Student: The target is the YcgL domain-containing protein GB2207_02177, from unclassified Porticoccaceae, possibly just one domain of it.

Its sequence: MKIAGKVLCDIYKTVKKEEMYLYVAREDGTKRVPEALLNQFGTPVLVTTMLLAETKKLARADVVKVMDDIGRQGFYLQMPPPPIPLKEQL

The starting 86-residue minibinder: SVVNVSLPGYSVEARIRQLNGPPRPIDVKVEVYKVEDKGKPIFLVDIEFDDGSSTVVPPPANGTKRVIFKALAGIEYDIEARVKEN

Predicted complex (target, then binder):
């Protein structure tokens, strides 16, 4: 299944970690995701499906990099943002 | 909000309802793609909200698909997409 210049993408989360997301092409699912990463990620829960294109907006990611990573390796992993260092709060 | 999209031989309807937050007008851009997969038509209903977020709902031919979508502003939407062969 192919749409020129676009990637049909499923976005998963894990119930155990907030703000960590796994992006895959729907046609492949998680088949191209390393087993060790899937084990660490946990049970994937579908958050949404998105048709990625260069004109789309992602909250904390560059859509072009996401599309490129999915094409090259079959997934893109979005890590949660780093916490604010505690000593900066004093 | 109801958005209708016509394709050769098909009618596509997207119904979008706000689930939380203060009621507001629903302003969306809807594009429908029909692609072939193993000789069968696949429909992709791409819905872009005014905050720039988007989601795809893939209804079956002559069928309905319903999803709950959380947009960037934290507003949740109940989206029902229906495809009918003319």
């Amino acid at each position: 299944m192919k749409i020129a210049g676009k990637v049909l993408c499923d976005i998963y989360k894990t119930v155990k970690k907030e703000e960590m997301y796994l992006y895959v092409a729907r046609e492949d699912g998680t088949k191209r995701v390393p087993e060790a990463l899937l084990n660490q990620f946990g049970t994937p829960v579908l958050v949404t499906t998105m048709l990625l294109a260069e004109t789309k907006k992602l909250a904390r990611a560059d859509v072009v990099k996401v599309m490129d990573d999915i094409g090259r390796q079959g997934f893109y992993l979005q890590m949660p943002p780093p916490p604010i260092p505690l000593k900066e709060q004093l | 909000s109801v958005v209708n999209v016509s394709l050769p031989g098909y009618s596509v309807e997207a119904r979008i309802r706000q689930l939380n937050g203060p009621p507001r007008p629903i302003d969306v851009k809807v594009e429908v793609y029909k692609v072939e997969d193993k000789g069968k038509p696949i429909f992709l209903v791409d819905i872009e909200f005014d905050d720039g977020s988007s989601t795809v709902v893939p209804p079956p031919a002559n069928g309905t698909k319903r999803v709950i979508f959380k947009a960037l502003a934290g507003i949740e939407y109940d989206i029902e997409a229906r495809v009918k062969e003319n």

Where does it sit?

Tutor: Binder V56 pairs backbones with the target strand at T49 and packs against T49, M50 and L51, while binder T55 hydrogen-bonds to T48 and the T49 backbone. Binder Y33, V35, I42 and L44 together cover target M1, I3, K6, L8 and L51. Target K56 makes a salt bridge with binder D46 and a hydrogen bond with binder S54. All structures and outcomes here are computed predictions, untested by experiment.

Student: Taking the start as the reference, what do D37K, L72Y and I75R do?

Tutor: The design comes out ahead in the prediction and becomes the reference. Loop residue L72 had no stable contact, but tyrosine hydrogen-bonds to the backbone of target K57 and packs against L58 and A59. That plausibly explains the gain, since binder positions 37 and 75 make no lasting contact, though the mutations are not separated.

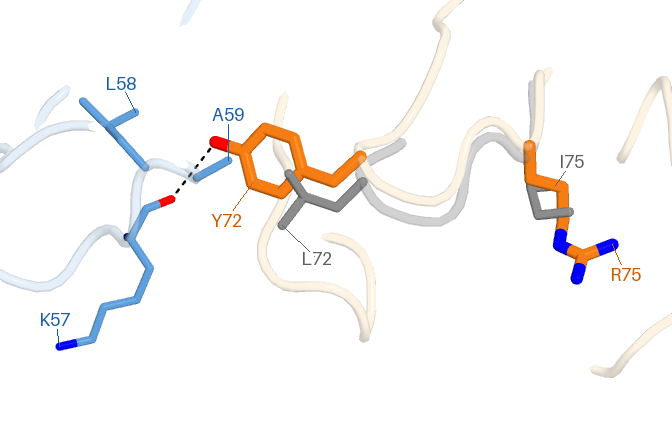
L72Y and I75R with target K57, L58 and A59; old side chains are gray, new ones orange and target residues blue. Dashes in these pictures mark polar contacts in a single prediction; the text goes by what most predictions agree on, which may be fewer bonds.

Student: What about S54K, on strand 5?

Tutor: It is predicted to diminish binding sharply, leaving no reliable placement on the target. Serine hydrogen-bonded to target K56, and a long, positive lysine probably crowds and repels that residue.

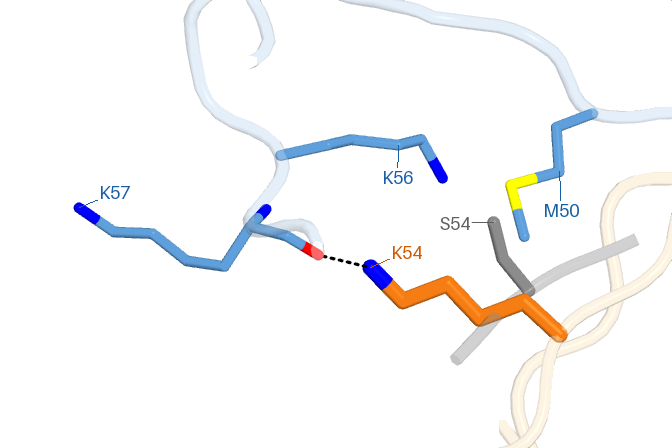
S54K with target M50, K56 and K57.

Student: And K40R, on strand 4?

Tutor: The prediction is essentially unchanged, so the reference stays. Neither side chain holds on to the target, and the charge is the same.

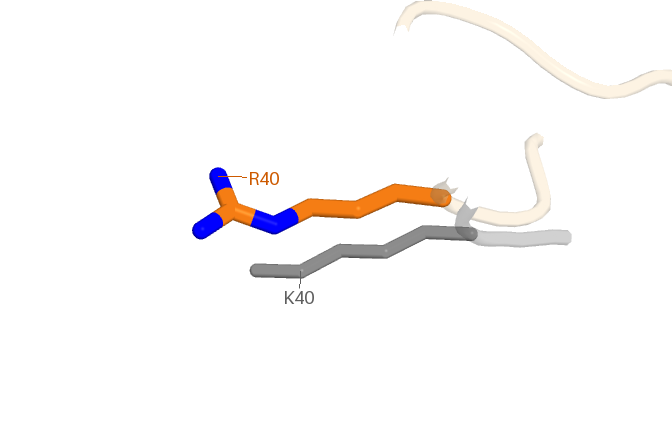
K40R, with no target residue near enough to draw.

Student: How do V2T and F69H fare?

Tutor: They are predicted to boost binding, and both carry forward. F69 only grazed target T48, histidine makes no lasting contact, and binder position 2 has none either way. The contacts don't explain the gain.

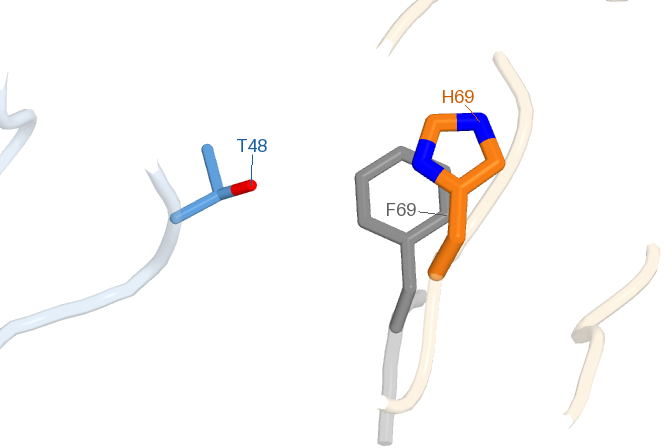
F69H with target T48.

Student: What happens with K34E, on strand 3?

Tutor: It falls far behind in the prediction. Neither residue has a stable target contact, so the cause is unclear. Reversing the charge between binder Y33 and V35 might disturb the binder itself.

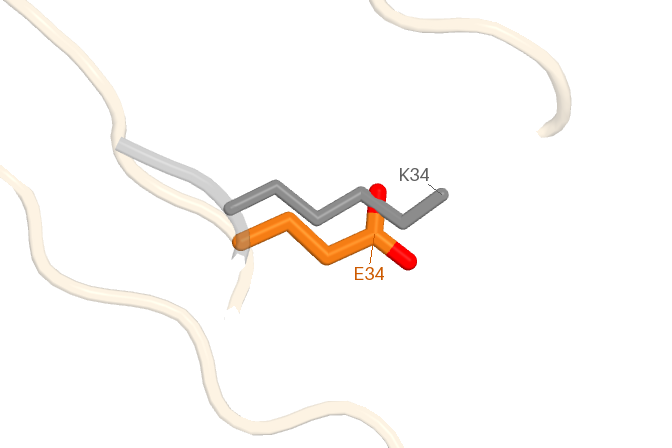
K34E, with no target residue near enough to draw.

Student: And T55V, on strand 5?

Tutor: This design comes out behind in the prediction and is dropped. Valine has threonine's shape without the hydroxyl, and the hydrogen bonds to target T48 and T49 vanish. Binder V56 gains target L8, but binder Y72 loses packing on K57 and L58. Those losses may matter in this setting.

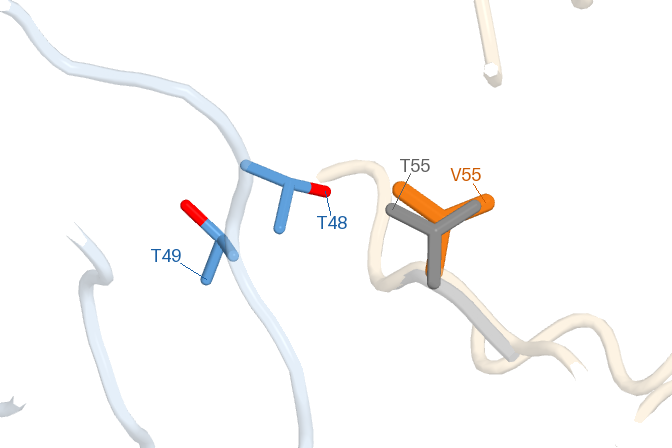
T55V with target T48 and T49.

Student: What does the loop mutation A73D do?

Tutor: The model predicts a boost in binding, making this the reference. Neither residue contacts the target consistently, so any effect is probably indirect, perhaps through the loop carrying binder Y72.

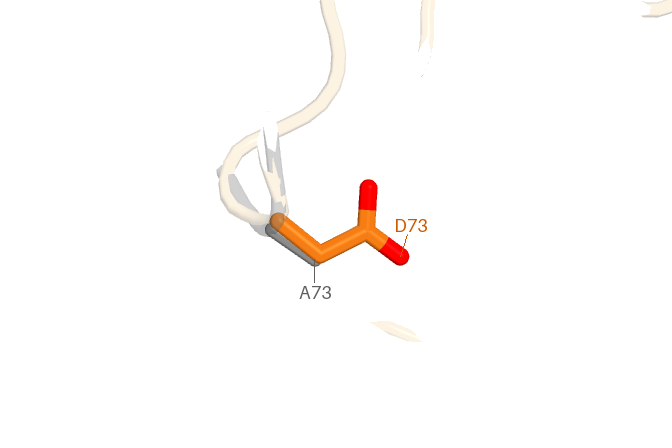
A73D, with no target residue near enough to draw.

Student: And Y72D, next door?

Tutor: Predicted binding is greatly diminished. Aspartate keeps none of tyrosine's contacts with target K57, L58 and A59, and binder S54 stops packing on K56. This lone mutation suggests the ring's reach and surface matter more than a negative charge near the target's lysines.

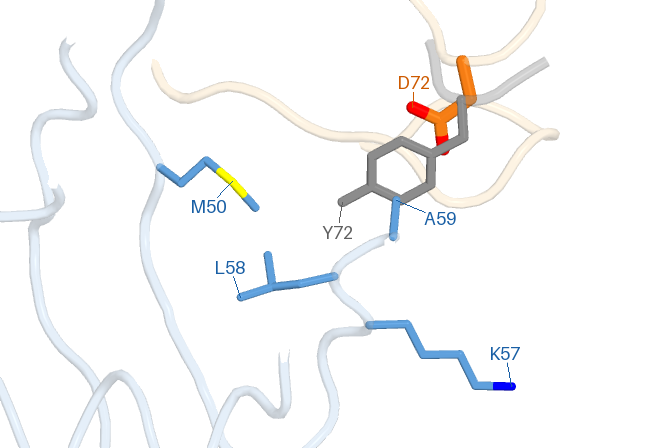
Y72D with target M50, K57, L58 and A59.

Student: How about L44I, S54P and P58E together?

Tutor: They come out behind in the prediction. Binder residue 44 shifts from target L8 to M1. Proline at 54 packs on target M50 and K56 but loses serine's hydrogen bond, and binder T55 loses its bonds too. A new salt bridge from binder E58 to target R26 and packing of binder D46 on L51 apparently don't compensate, though no single mutation can be blamed.

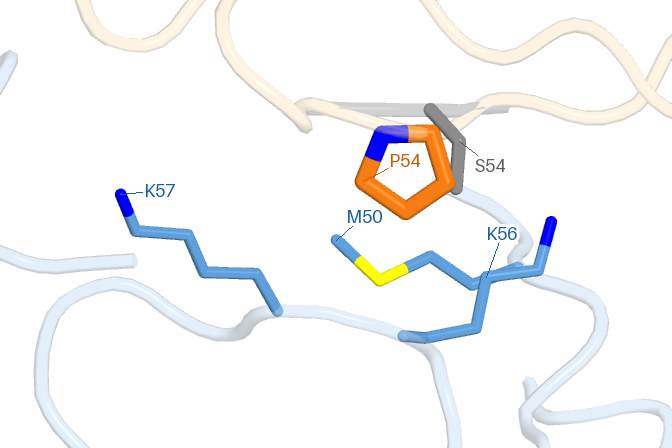
S54P with target M50, K56 and K57.

Student: What about L44K alone?

Tutor: It is predicted to diminish binding severely, and no dependable pose emerges. Leucine rested on target L8, so lysine probably forces a charge into a greasy patch.

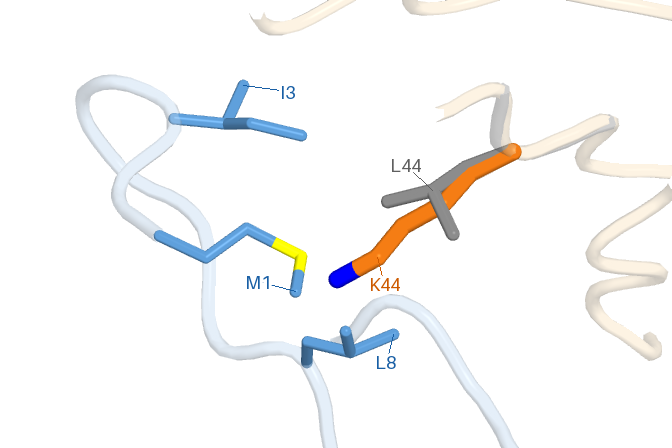
L44K laid onto the earlier design's pose, with target M1, I3 and L8.

Student: And K37S, D46N and V56A?

Tutor: That design lands far behind in the prediction. Neutral N46 packs on target L51 but loses the K56 salt bridge. Binder A56 keeps its backbone pairing with T49 but no longer reaches M50 or L51, and binder Y72 loses its hydrogen bond. Binder position 37 stays out of contact. The lost charge and bulk may both contribute, despite new contacts from binder L44 and G52.

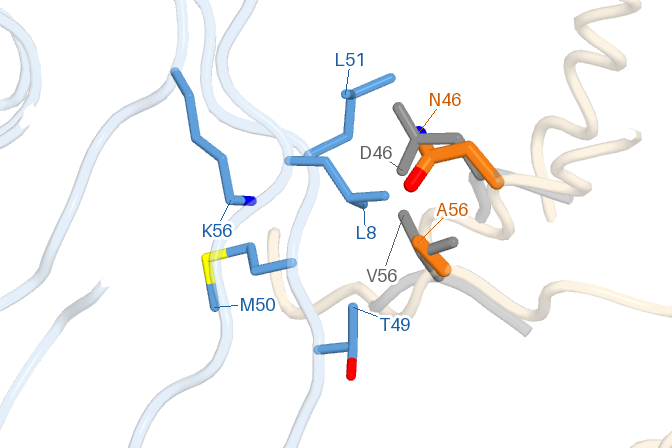
V56A and D46N with target L8, T49, M50, L51 and K56.

Student: What comes of E48D with Y72E?

Tutor: The pair is predicted to diminish binding greatly. Binder D48 gains packing and a salt bridge with target K56, which glutamate only brushed. But E72 merely skims target A59, so losing the ring is again the likely cost.

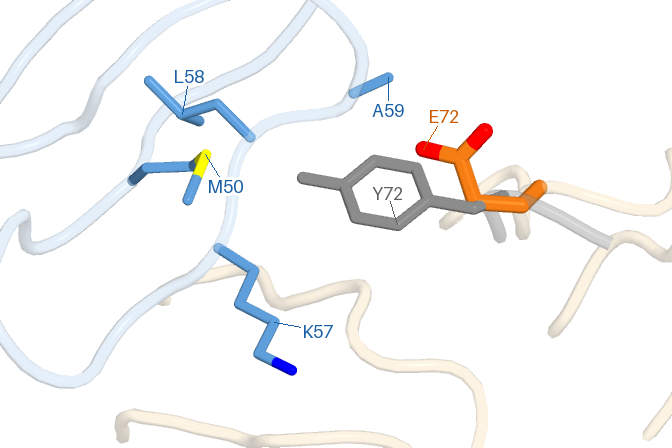
Y72E with target M50, K57, L58 and A59.

Student: And Y33W, D46Q and E48D?

Tutor: They come out far behind in the prediction, with no trustworthy pose. Tryptophan may be too large where Y33 lay against target I3, K6 and L51, and glutamine cannot keep the K56 salt bridge. Their effects can't be disentangled.

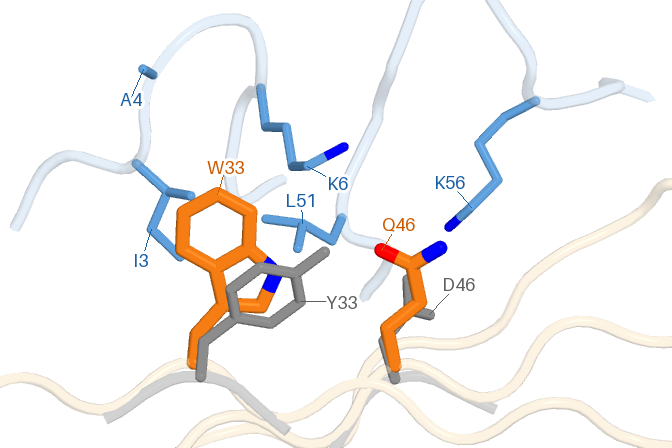
Y33W and D46Q laid onto the earlier design's pose, with target I3, A4, K6, L51 and K56.

Student: What about K37R, D46N and T55V?

Tutor: Predicted binding drops steeply. Binder R37 only brushes target E27, the salt bridge from binder 46 to K56 goes, and V55 loses threonine's hydrogen bonds. Binder Y72 also lets go of K57. As in the earlier D46N design, binder G52 gains a backbone bond to K56, which seems a poor substitute.

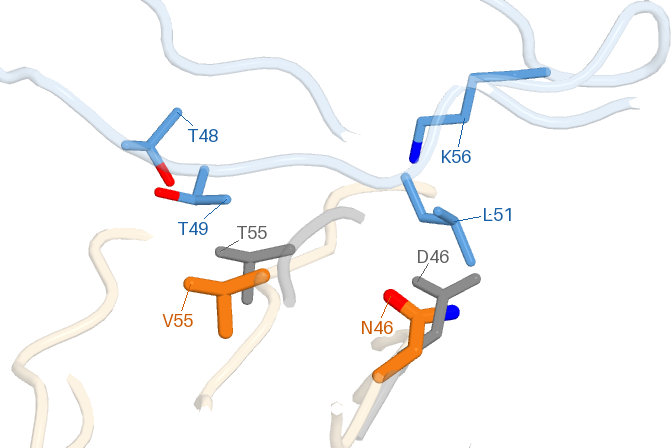
T55V and D46N with target T48, T49, L51 and K56.

Student: And T55V with P58I?

Tutor: This combination comes out ahead in the prediction and becomes the reference. V55 again gives up the hydrogen bonds to target T48 and T49, so they are not essential. Binder I58 lightly touches target L8 as well as R26, which proline already grazed, and this time binder Y72 keeps its contacts. Isoleucine may suit that spot, but such faint contacts explain little, and A73D has also arrived since T55V was tried alone.

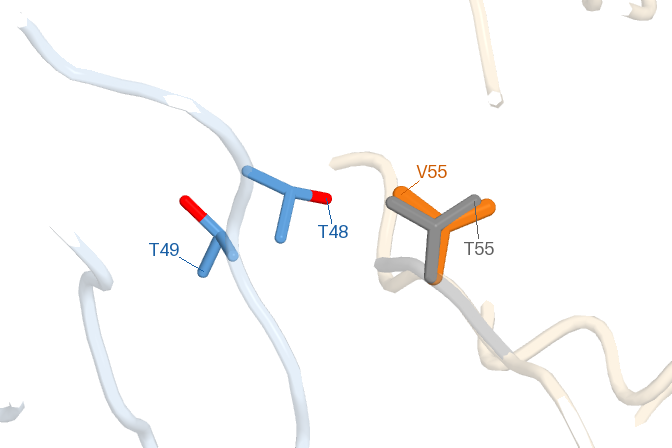
T55V with target T48 and T49.

Student: How do D27K and Y72A fare?

Tutor: A large loss of binding is predicted. Binder position 27 has no lasting contact either way, while alanine loses all of tyrosine's. The salt bridge from binder D46 to target K56 disappears too, although binder V56 and I58 gain packing on L8 and R26. The missing ring is the likelier cause.

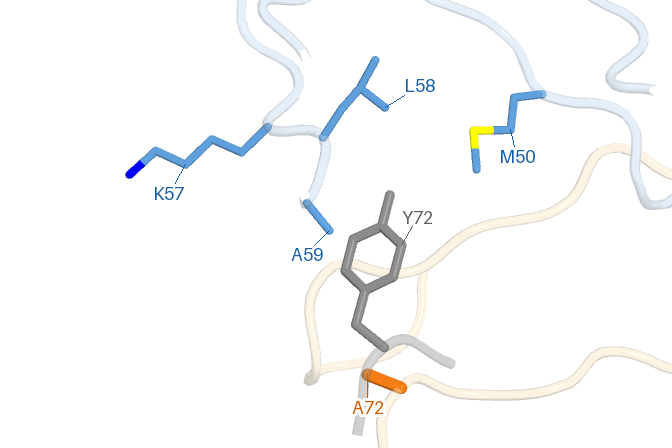
Y72A with target M50, K57, L58 and A59.

Student: Which design is best overall?

Tutor: The one that added T55V and P58I, also carrying V2T, D37K, F69H, L72Y, A73D and I75R. It comes out far ahead of the start in the prediction, with a confidently modelled interface.

Its sequence: STVNVSLPGYSVEARIRQLNGPPRPIDVKVEVYKVEKKGKPIFLVDIEFDDGSSVVVIPPANGTKRVIHKAYDGREYDIEARVKEN

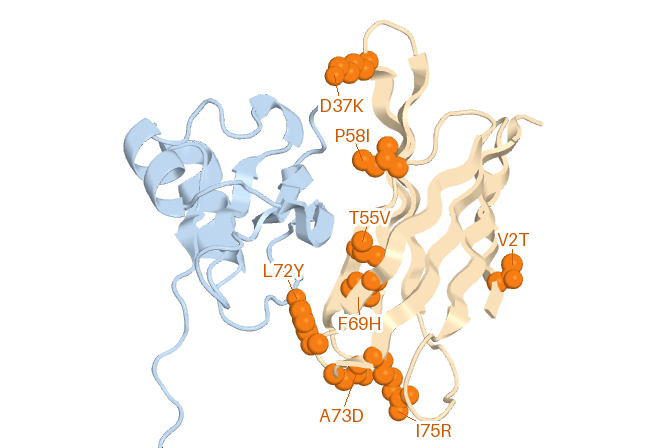
The whole final complex, with the target pale blue, the binder pale orange and side chains that differ from the start as orange spheres.

Student: So what does this target want from a binder?

Tutor: The predictions favor a strand pairing with target T49, with valine at binder 56 packing on T49 and M50. They favor a hydrophobic face of binder Y33, V35, I42 and L44 over target M1, I3, K6 and L51. Target K56 is best met by a negative aspartate at binder 46 and a small, polar serine at 54. Tyrosine at binder 72 extends the interface to target K57, L58 and A59. Valine at binder 55 is favored only in the design with I58.

They disfavor lysine at binder 44 or 54, small or acidic residues at 72, and, for unclear reasons, glutamate at 34. Every design neutralizing binder D46 also falls far behind, though always alongside other mutations.